The target is Transfer Agent, from Hyphomicrobiales, and its sequence, which may cover a single domain, is: MANKYRGEIDAKFDGRTYTLCLTLGALAELESAFEVDNLLDLTERFRQGSFRADDMIRILGAGLRGGGHCLSNDDVAEIRADGGITGIATCVSELLNATFASDEVIIPPQNAPESAPINQ

The starting binder is a nanobody, numbered sequentially along its chain: EVQLVESGGGLVQAGGSLGLSCSASGLNFILNTMGWYRQAPGKQREFVARILSESNIKYADTVKGRFTISRDNAKNTVYLQMNSLKPEDTAVYYCSSKFGDSPPYWGQGTLVTVSS

Computed backbone of the complex, before any changes:
């Protein structure tokens, strides 16, 4: 089963459960595919845009290969998920949040109703 | 520019119901964990609910069973359905969005007043 501390998630495609993980190799693949130079730029590219179907294929494919599954992006393009395209988008969102979220306790926002300082 | 705009606040009698919504723009909505926080007069802001997906929802114990969070990714909108309202639910309700370790974005808040 998926290990959340390793940035893994489980997803169900075509009636089977897969483990997805954006390993360093998967992230390097995505940096190249999205034409960015580093993880910070990759994260910003994801944060500010909307995803095309091809973007989701690239992210899922990298995650599936990082999870140990031998699926090409052409194979990924044929995947059927429960909930259709909404299920695919949910999976992408969960994978990216598992990858880029800290395992540290997140301090609840207090006394900052308009904005909070960026802390990186 | 990220903007979060809450609506639906107002005055309601105890035991009643009220639905809040928050419209988001300037962000990749599907990636963001959307949330509701509230701040009563003289108190610190407290967590109410958050949602990433239908399988990734969390509620504060004080609202569990009475409030329901949901999202509509096609409309970039998150909702909070509040049922069985109590006077202690009176607060300004704030929408939040968060992705990864970045600081959250906040809306301007909408006032909910629950009268006896």
């Amino acid at each position: 089963m998926a290990n959340k501390y390793r940035g893994e998630i489980d997803a169900k495609f075509d009636g089977r459960t897969y483990t997805l993980c954006l390993t360093l190799g998967a992230l390097a693949e995505l940096e190249s595919a999205f034409e960015v130079d580093n993880l910070l730029d990759l994260t910003e590219r994801f944060r500010q845009g909307s995803f095309r179907a091809d973007d989701m294929i690239r992210i899922l494919g990298a995650g599936l290969r990082g999870g140990g599954h031998c699926l090409s992006n052409d194979d990924v393009a044929e995947i059927r998920a429960d909930g259709g395209i909404t299920g695919i988008a949910t999976c992408v969102s969960e994978l990216l949040n598992a990858t880029f979220a800290s395992d540290e306790v997140i301090i609840p926002p207090q006394n900052a109703p308009e904005s909070a300082p960026i802390n990186q | 520019e990220v903007q979060l705009v809450e609506s639906g606040g107002g005055l309601v009698q105890a035991g009643g119901s009220l639905g809040l919504s928050c419209s988001a723009s300037g962000l990749n909505f599907i990636l963001n964990t959307m949330g509701w926080y509230r701040q009563a007069p003289g108190k610190q802001r407290e967590f109410v609910a958050r949602i990433l997906s239908e399988s990734n929802i969390k509620y504060a114990d004080t609202v569990k069973g009475r409030f329901t969070i949901s999202r509509d990714n096609a409309k970039n909108t998150v909702y909070l359905q509040m049922n069985s309202l109590k006077p202690e639910d009176t607060a300004v309700y704030y929408c939040s969005s968060k992705f990864g370790d970045s600081p959250p974005y906040w809306g301007q808040g909408t006032l909910v007043t629950v009268s006896s």

Structures and effects on binding are all computational judgements, drawn from a model's assessment of the interface and not from measurement.

Step 1 introduces N28P in CDR1 and D101N in CDR3, and the predicted effect is strongly negative. In the starting design, which remains the parent, binder N28 hydrogen-bonds to the backbone of target F46 and G49 and pairs its own backbone with that of R47. Binder D101 bonds to the backbone of target S102. The variant cannot be placed reliably on the target. Proline lacks both the side-chain amide and a backbone NH, a plausible cause, although D101N may contribute.

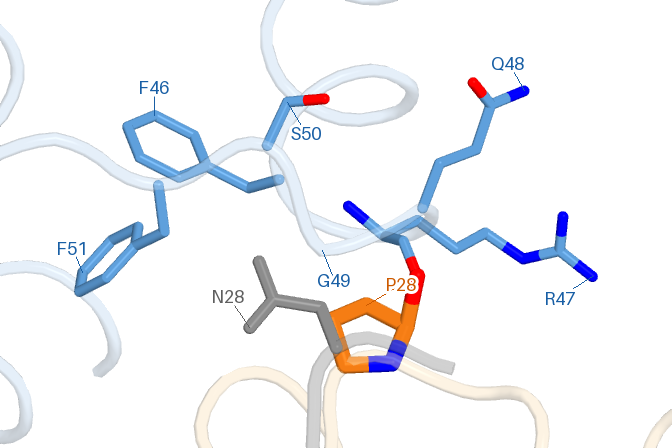
N28P beside target residues F46 to F51, with the old side chain in gray, the new one in orange and the target in blue. Only one of the repeated predictions is pictured each time, with dashes for its possible hydrogen bonds; the text follows the consensus of the predictions, so the two can differ.

Step 2 combines T33V in CDR1 with G100L in CDR3, and computed binding goes up sharply. Binder G100 only grazed the target, whereas the leucine packs against target T43, L96, N97 and F100. Binder position 33 just brushes target N97 with either side chain. The pose shifts: binder F99 trades target L96 for F46, binder S53 settles against target E94, and binder S102 gains a hydrogen bond to target R47, while binder N28 loses its packing. Covering a largely nonpolar helical surface with leucine is the likeliest source of the gain, though neither mutation is tested alone. Both are carried forward in the new parent.

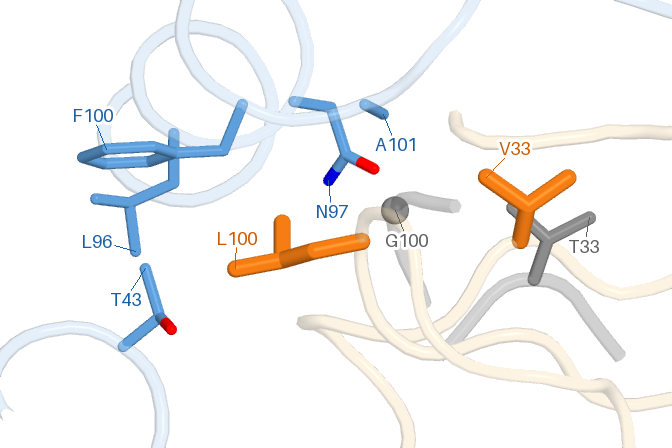
G100L and T33V with target T43, L96, N97, F100 and A101.

In step 3, S53N with F99Y is predicted to diminish binding greatly, and the parent stands. Its S53, in CDR2, hydrogen-bonds to target E94, and its F99 lies against target T43, F46 and R47. No dependable pose emerges for the variant. Both mutations add only a little bulk, so at least one site may have little room to spare.

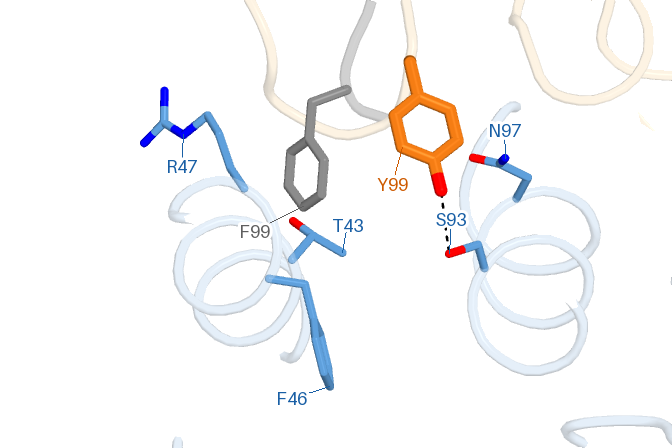
F99Y among target T43, F46, R47, S93 and N97.

Step 4, L100R with D101W, is predicted to be very harmful and is not kept. Binder L100 sits on the patch around target L96 and F100, while binder D101 now hardly reaches target F100 and A101. The variant's placement is uncertain, but arginine would bring a charge to a mostly nonpolar surface, where shedding its water would be costly.

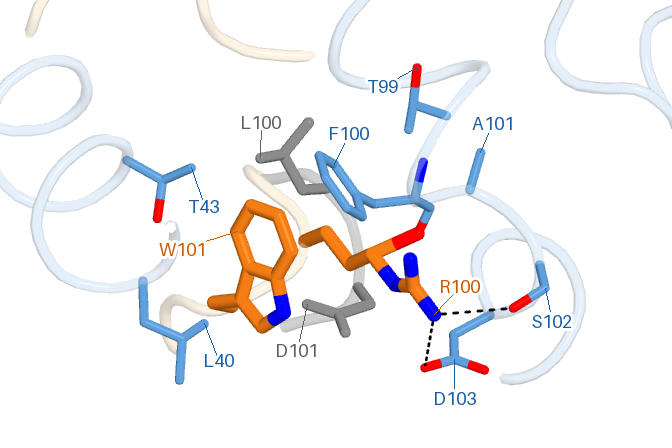
L100R and D101W near target L40, T43, F100 and A101.

Step 5 makes L31E and S102E, and computed binding falls steeply, leaving no well-defined complex. The parent's L31 nestles among target F46, F51, S93 and L96, with its backbone bonded to N97, and a carboxylate is probably ill suited to such hydrophobic surroundings. Glutamate in place of binder S102 could in principle pair with target R47, but any such benefit fails to rescue the variant.

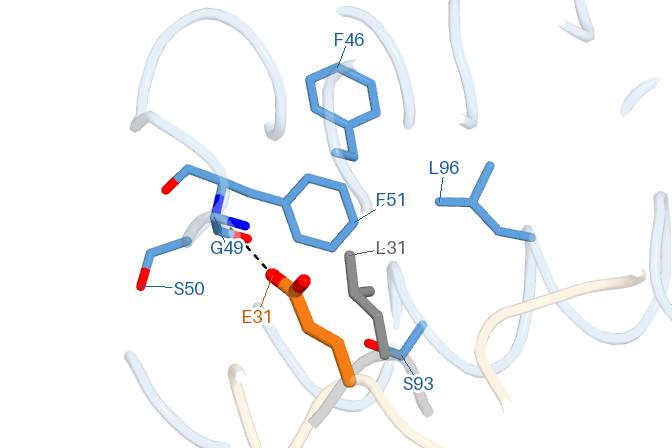
L31E and the surrounding target residues, including F46, F51, S93 and L96.

For N28D with L100F, in step 6, the predicted effect is heavily negative, and the binding mode is unresolved. Unlike binder N28, aspartate has no side-chain donor to offer the backbone of target F46 and G49. Phenylalanine keeps binder position 100 hydrophobic, but its rigid ring may fit less well between target T43 and L96. Either change could account for the loss.

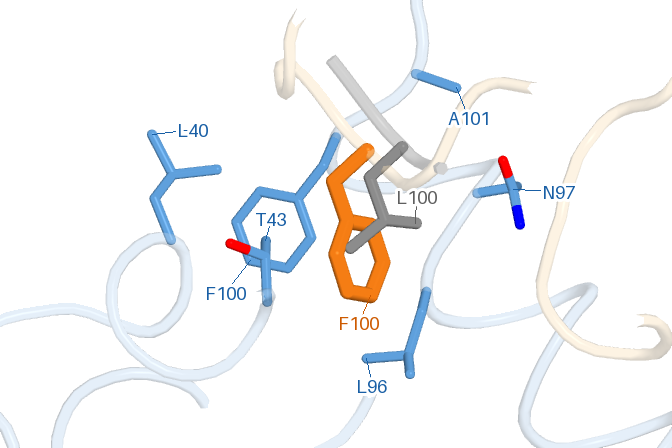
The binder's L100F with target L40, T43, L96, N97 and F100.

Step 7 pairs K98L with F99D and is predicted to diminish binding severely. In the parent, K98 rests on target I106 and F99 on target T43, F46 and R47. The variant finds no convincing pose. Aspartate might seem a partner for target R47, but it gives up the broad aromatic face, which may matter more. The share due to K98L is unknown.

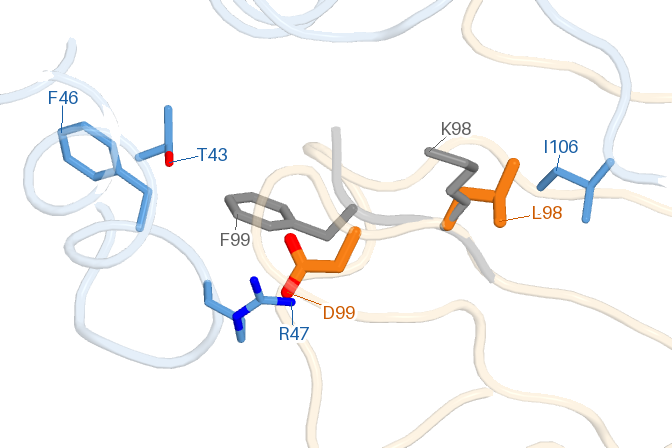
F99D and K98L, laid onto the parent's pose, with target T43, F46, R47 and I106.

Step 8 tries N28D with D101P, and computed binding goes far down, with no settled interface. Binder D101 has little contact to lose, though proline could distort CDR3. Aspartate again removes the amide with which binder N28 can bond to the target backbone. Its presence in a second poor variant casts suspicion on N28D without isolating it.

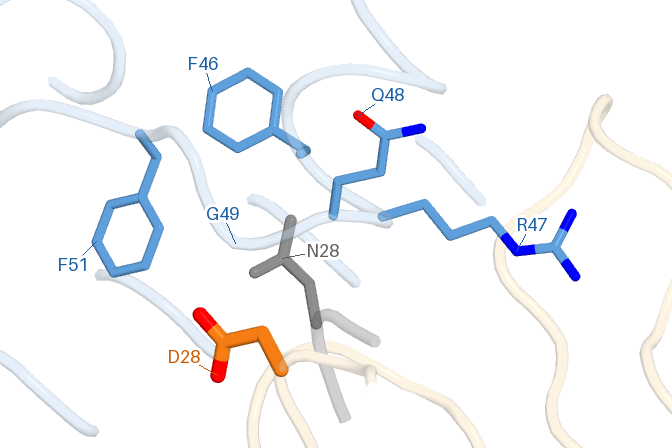
N28D next to target F46, R47, Q48, G49 and F51.

The mutations of step 9, N28F and P103A, are predicted to be highly harmful, and the nanobody's position becomes indeterminate. Binder P103 makes no consistent target contact, so any role is presumably in shaping CDR3. A phenyl ring at binder position 28 cannot reproduce the hydrogen bonds to target F46 and G49, which is the more direct explanation.

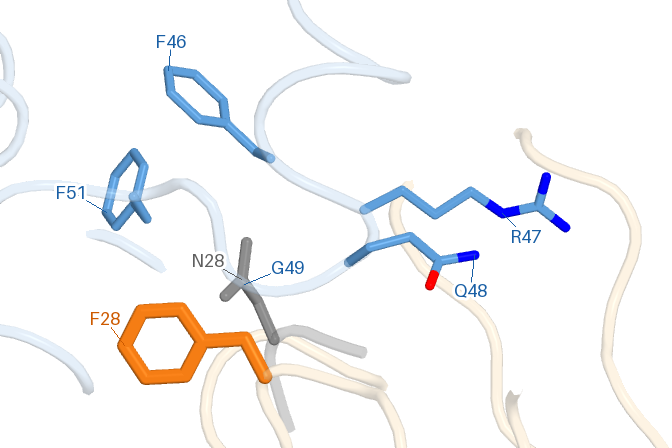
N28F alongside target F46 to G49 and F51.

With S53R and Y105F in step 10, computed binding drops markedly. The parent's S53 bonds to and packs against target E94, and its Y105 does the same with target Q120. Both hydroxyls are removed, and no trustworthy pose remains. Although arginine complements the glutamate in charge, it may be too long for a contact that serine makes at close range.

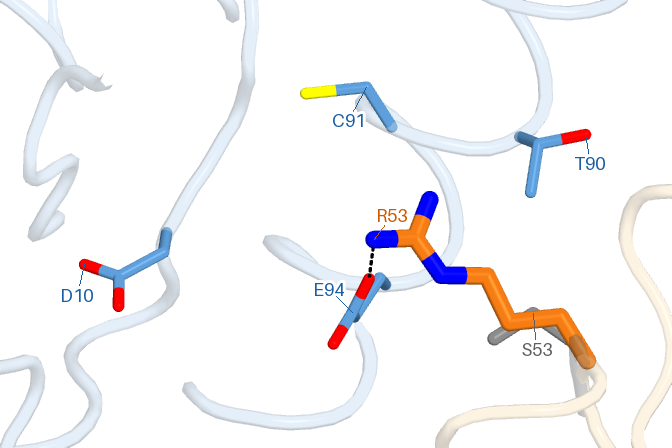
S53R with target D10, T90, C91 and E94.

Step 11 joins L31I to F99D, with a large negative predicted effect and no clear docking arrangement. As in step 7, the ring that lay against target T43, F46 and R47 is gone. Isoleucine branches closer to the backbone than leucine and may sit differently against target F46, F51 and L96, but this pairing cannot show whether it is tolerated.

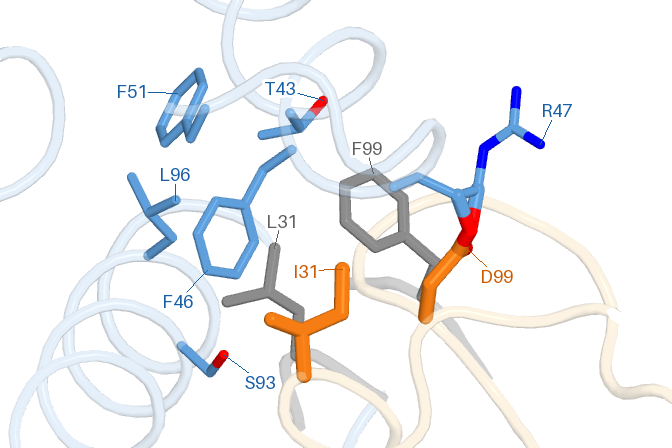
L31I and F99D with target T43, F46, R47, F51, S93 and L96.

In step 12, S53D and P104W are predicted to diminish binding substantially. The variant's contacts cannot be assigned, but the parent's suggest two difficulties. Aspartate replaces a hydrogen-bond partner of target E94 with a like charge, and tryptophan puts a bulky ring where the compact binder P104 meets target I106.

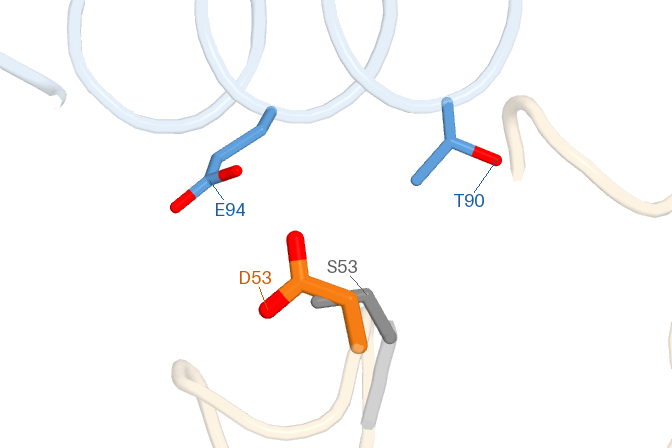
S53D beside target T90 and E94.

Step 13 brings in L52K and L100M, and the predicted effect is strongly negative, with the pose left in doubt. Binder L52 lies across target E94 and N97. Lysine could pair with the glutamate, yet may pack less well than leucine. Methionine at binder position 100 is nonpolar but more flexible, and may cover target L96 and F100 less snugly.

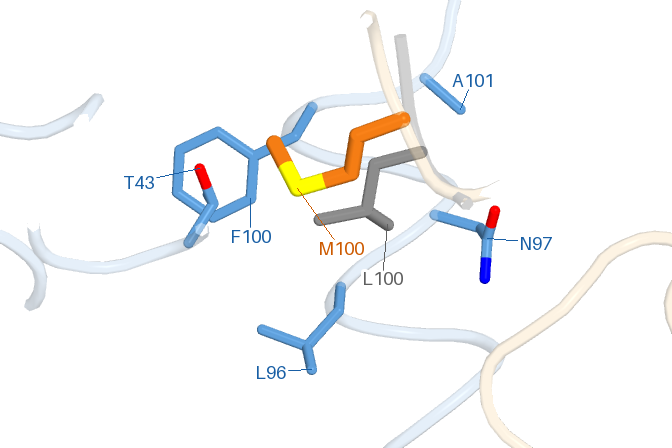
L100M, superimposed on the parent's pose, with target T43, L96, N97, F100 and A101.

Step 14 tests N28R with F99L, and computed binding goes down by a wide margin. No reliable complex is modelled, and the parent is still the design from step 2. Arginine can donate hydrogen bonds, but probably overshoots the target backbone that binder N28 reaches. Leucine at binder position 99 offers target T43, F46 and R47 a smaller, less flat surface.

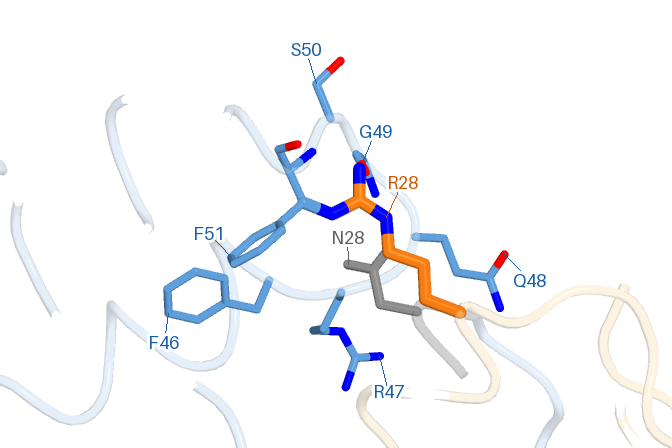
N28R by the target stretch from F46 to F51.

Step 15 combines D101W with Y105I and is predicted to boost binding greatly. Where the aspartate only skimmed the surface, binder W101 packs against target L39, L40 and F100, extending the hydrophobic contact beside binder L100. Binder I105 makes no lasting contact, so the tyrosine's interaction with target Q120 is lost. Binder N28 now packs against target Q48 and G49 but loses its bond to G49, and binder S53 keeps only its hydrogen bond to target E94. The contacts point to tryptophan as the main contributor, although Y105I is not separated from it. They also suggest that L100R was the liability in step 4, which shared D101W. This variant becomes the parent.

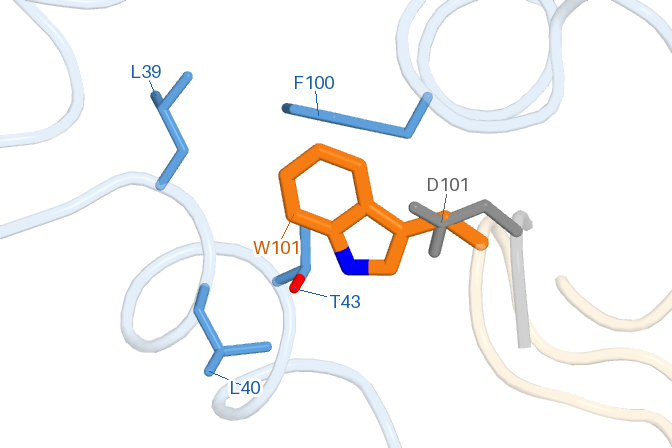
D101W with target L39, L40, T43 and F100.

Step 16 changes CDR2 through L52Y and S55T, which together are predicted to be very harmful and are discarded. The parent's L52 contacts target E94 and N97, and its S55 hydrogen-bonds to E94. The variant has no credible pose. Threonine retains a hydroxyl, but its extra methyl group or the larger tyrosine may crowd the target helix.

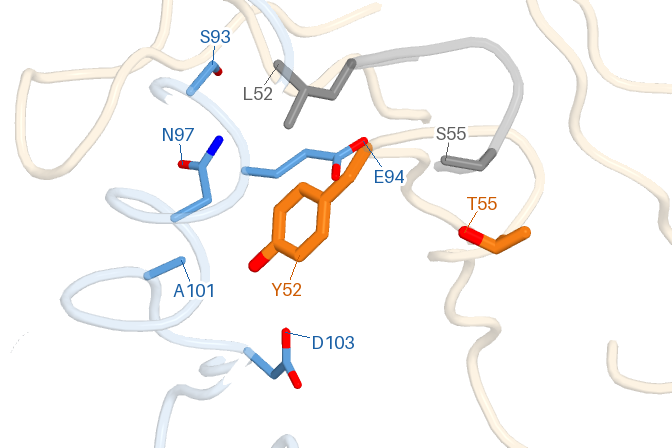
L52Y and S55T near target S93, E94, N97, A101 and D103.

In step 17, N28S with I105T sends computed binding sharply down, so the parent is retained. Binder S28 preserves the backbone pairing with target R47 and the packing on Q48. It loses the bond to the backbone of target F46 and the packing against G49, bonding to the G49 backbone instead. Binder position 105 has no steady contact before or after, and framework F47 gains one with target V105. The shorter reach of serine may matter, but these modest changes do not fully explain so large a decline.

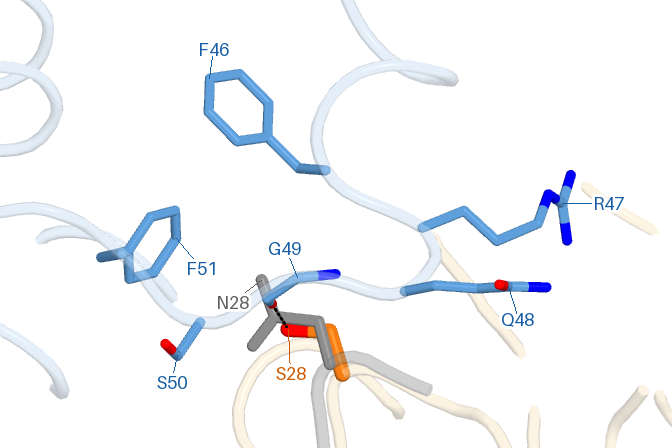
N28S with target F46, R47, Q48, G49, S50 and F51.

Step 18 places G26S and I30P in CDR1, and the predicted effect is severely negative, with no definite pose. Binder G26 scarcely meets target Q48, whereas binder I30 packs against target F51 and A89 and bonds through its backbone to S93. Proline would alter that packing and constrain the backbone, and losing glycine may also change the loop's shape. Neither mutation is kept.

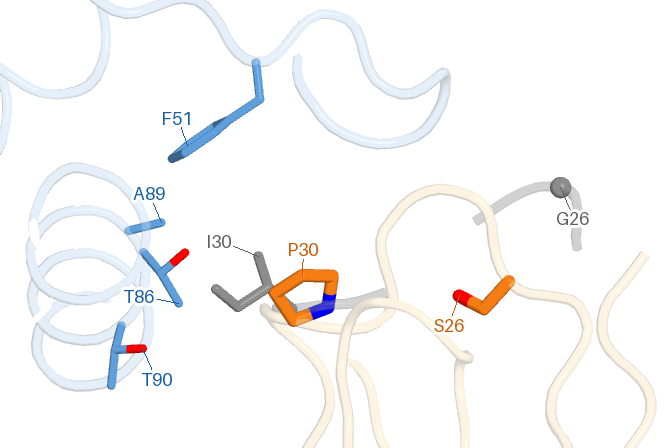
I30P and G26S with target F51, T86, A89 and T90.

The best design overall comes from step 15, carries T33V, G100L, D101W and Y105I, and is predicted to bind far better than the starting nanobody: EVQLVESGGGLVQAGGSLGLSCSASGLNFILNVMGWYRQAPGKQREFVARILSESNIKYADTVKGRFTISRDNAKNTVYLQMNSLKPEDTAVYYCSSKFLWSPPIWGQGTLVTVSS

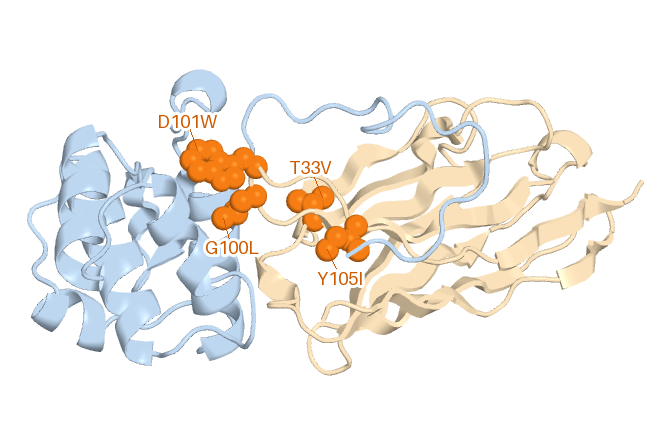
The whole final complex, with the target in pale blue, the binder in pale orange and side chains that differ from the start as orange spheres.

The predictions favor a binder that covers the nonpolar faces of this target's helices with well-fitted hydrophobic side chains. In CDR3, that means F99 against target T43, F46 and R47, L100 against target T43, L96, N97 and F100, and W101 against target L39, L40 and F100. In CDR1, I30 and L31 cover the adjoining surface around target F51. Both gains include a larger hydrophobic residue at a CDR3 position that previously made only marginal contact.

Around this core, the favored polar contacts come from short, neutral side chains: binder N28 at the backbone of target F46 to G49, binder S53 and S55 at target E94, with binder L52 packed alongside, and binder S102 at target R47. Framework Y37 and R45 also rest on target P108, and framework Y94 on target S115, though their importance is untested. The contact with target Q120 appears dispensable.

The predictions disfavor charges at binder positions 31, 52, 99 and 100, proline at 28 or 30, larger residues at the CDR2 contacts, and every tested replacement of binder N28. Even variants with conservative changes to the hydrophobic core fare poorly. Because the mutations all come in pairs, these cautions are inferences about individual positions, but together they favor preserving the contacts that already fit and adding hydrophobic surface where a loop passes an uncovered nonpolar patch.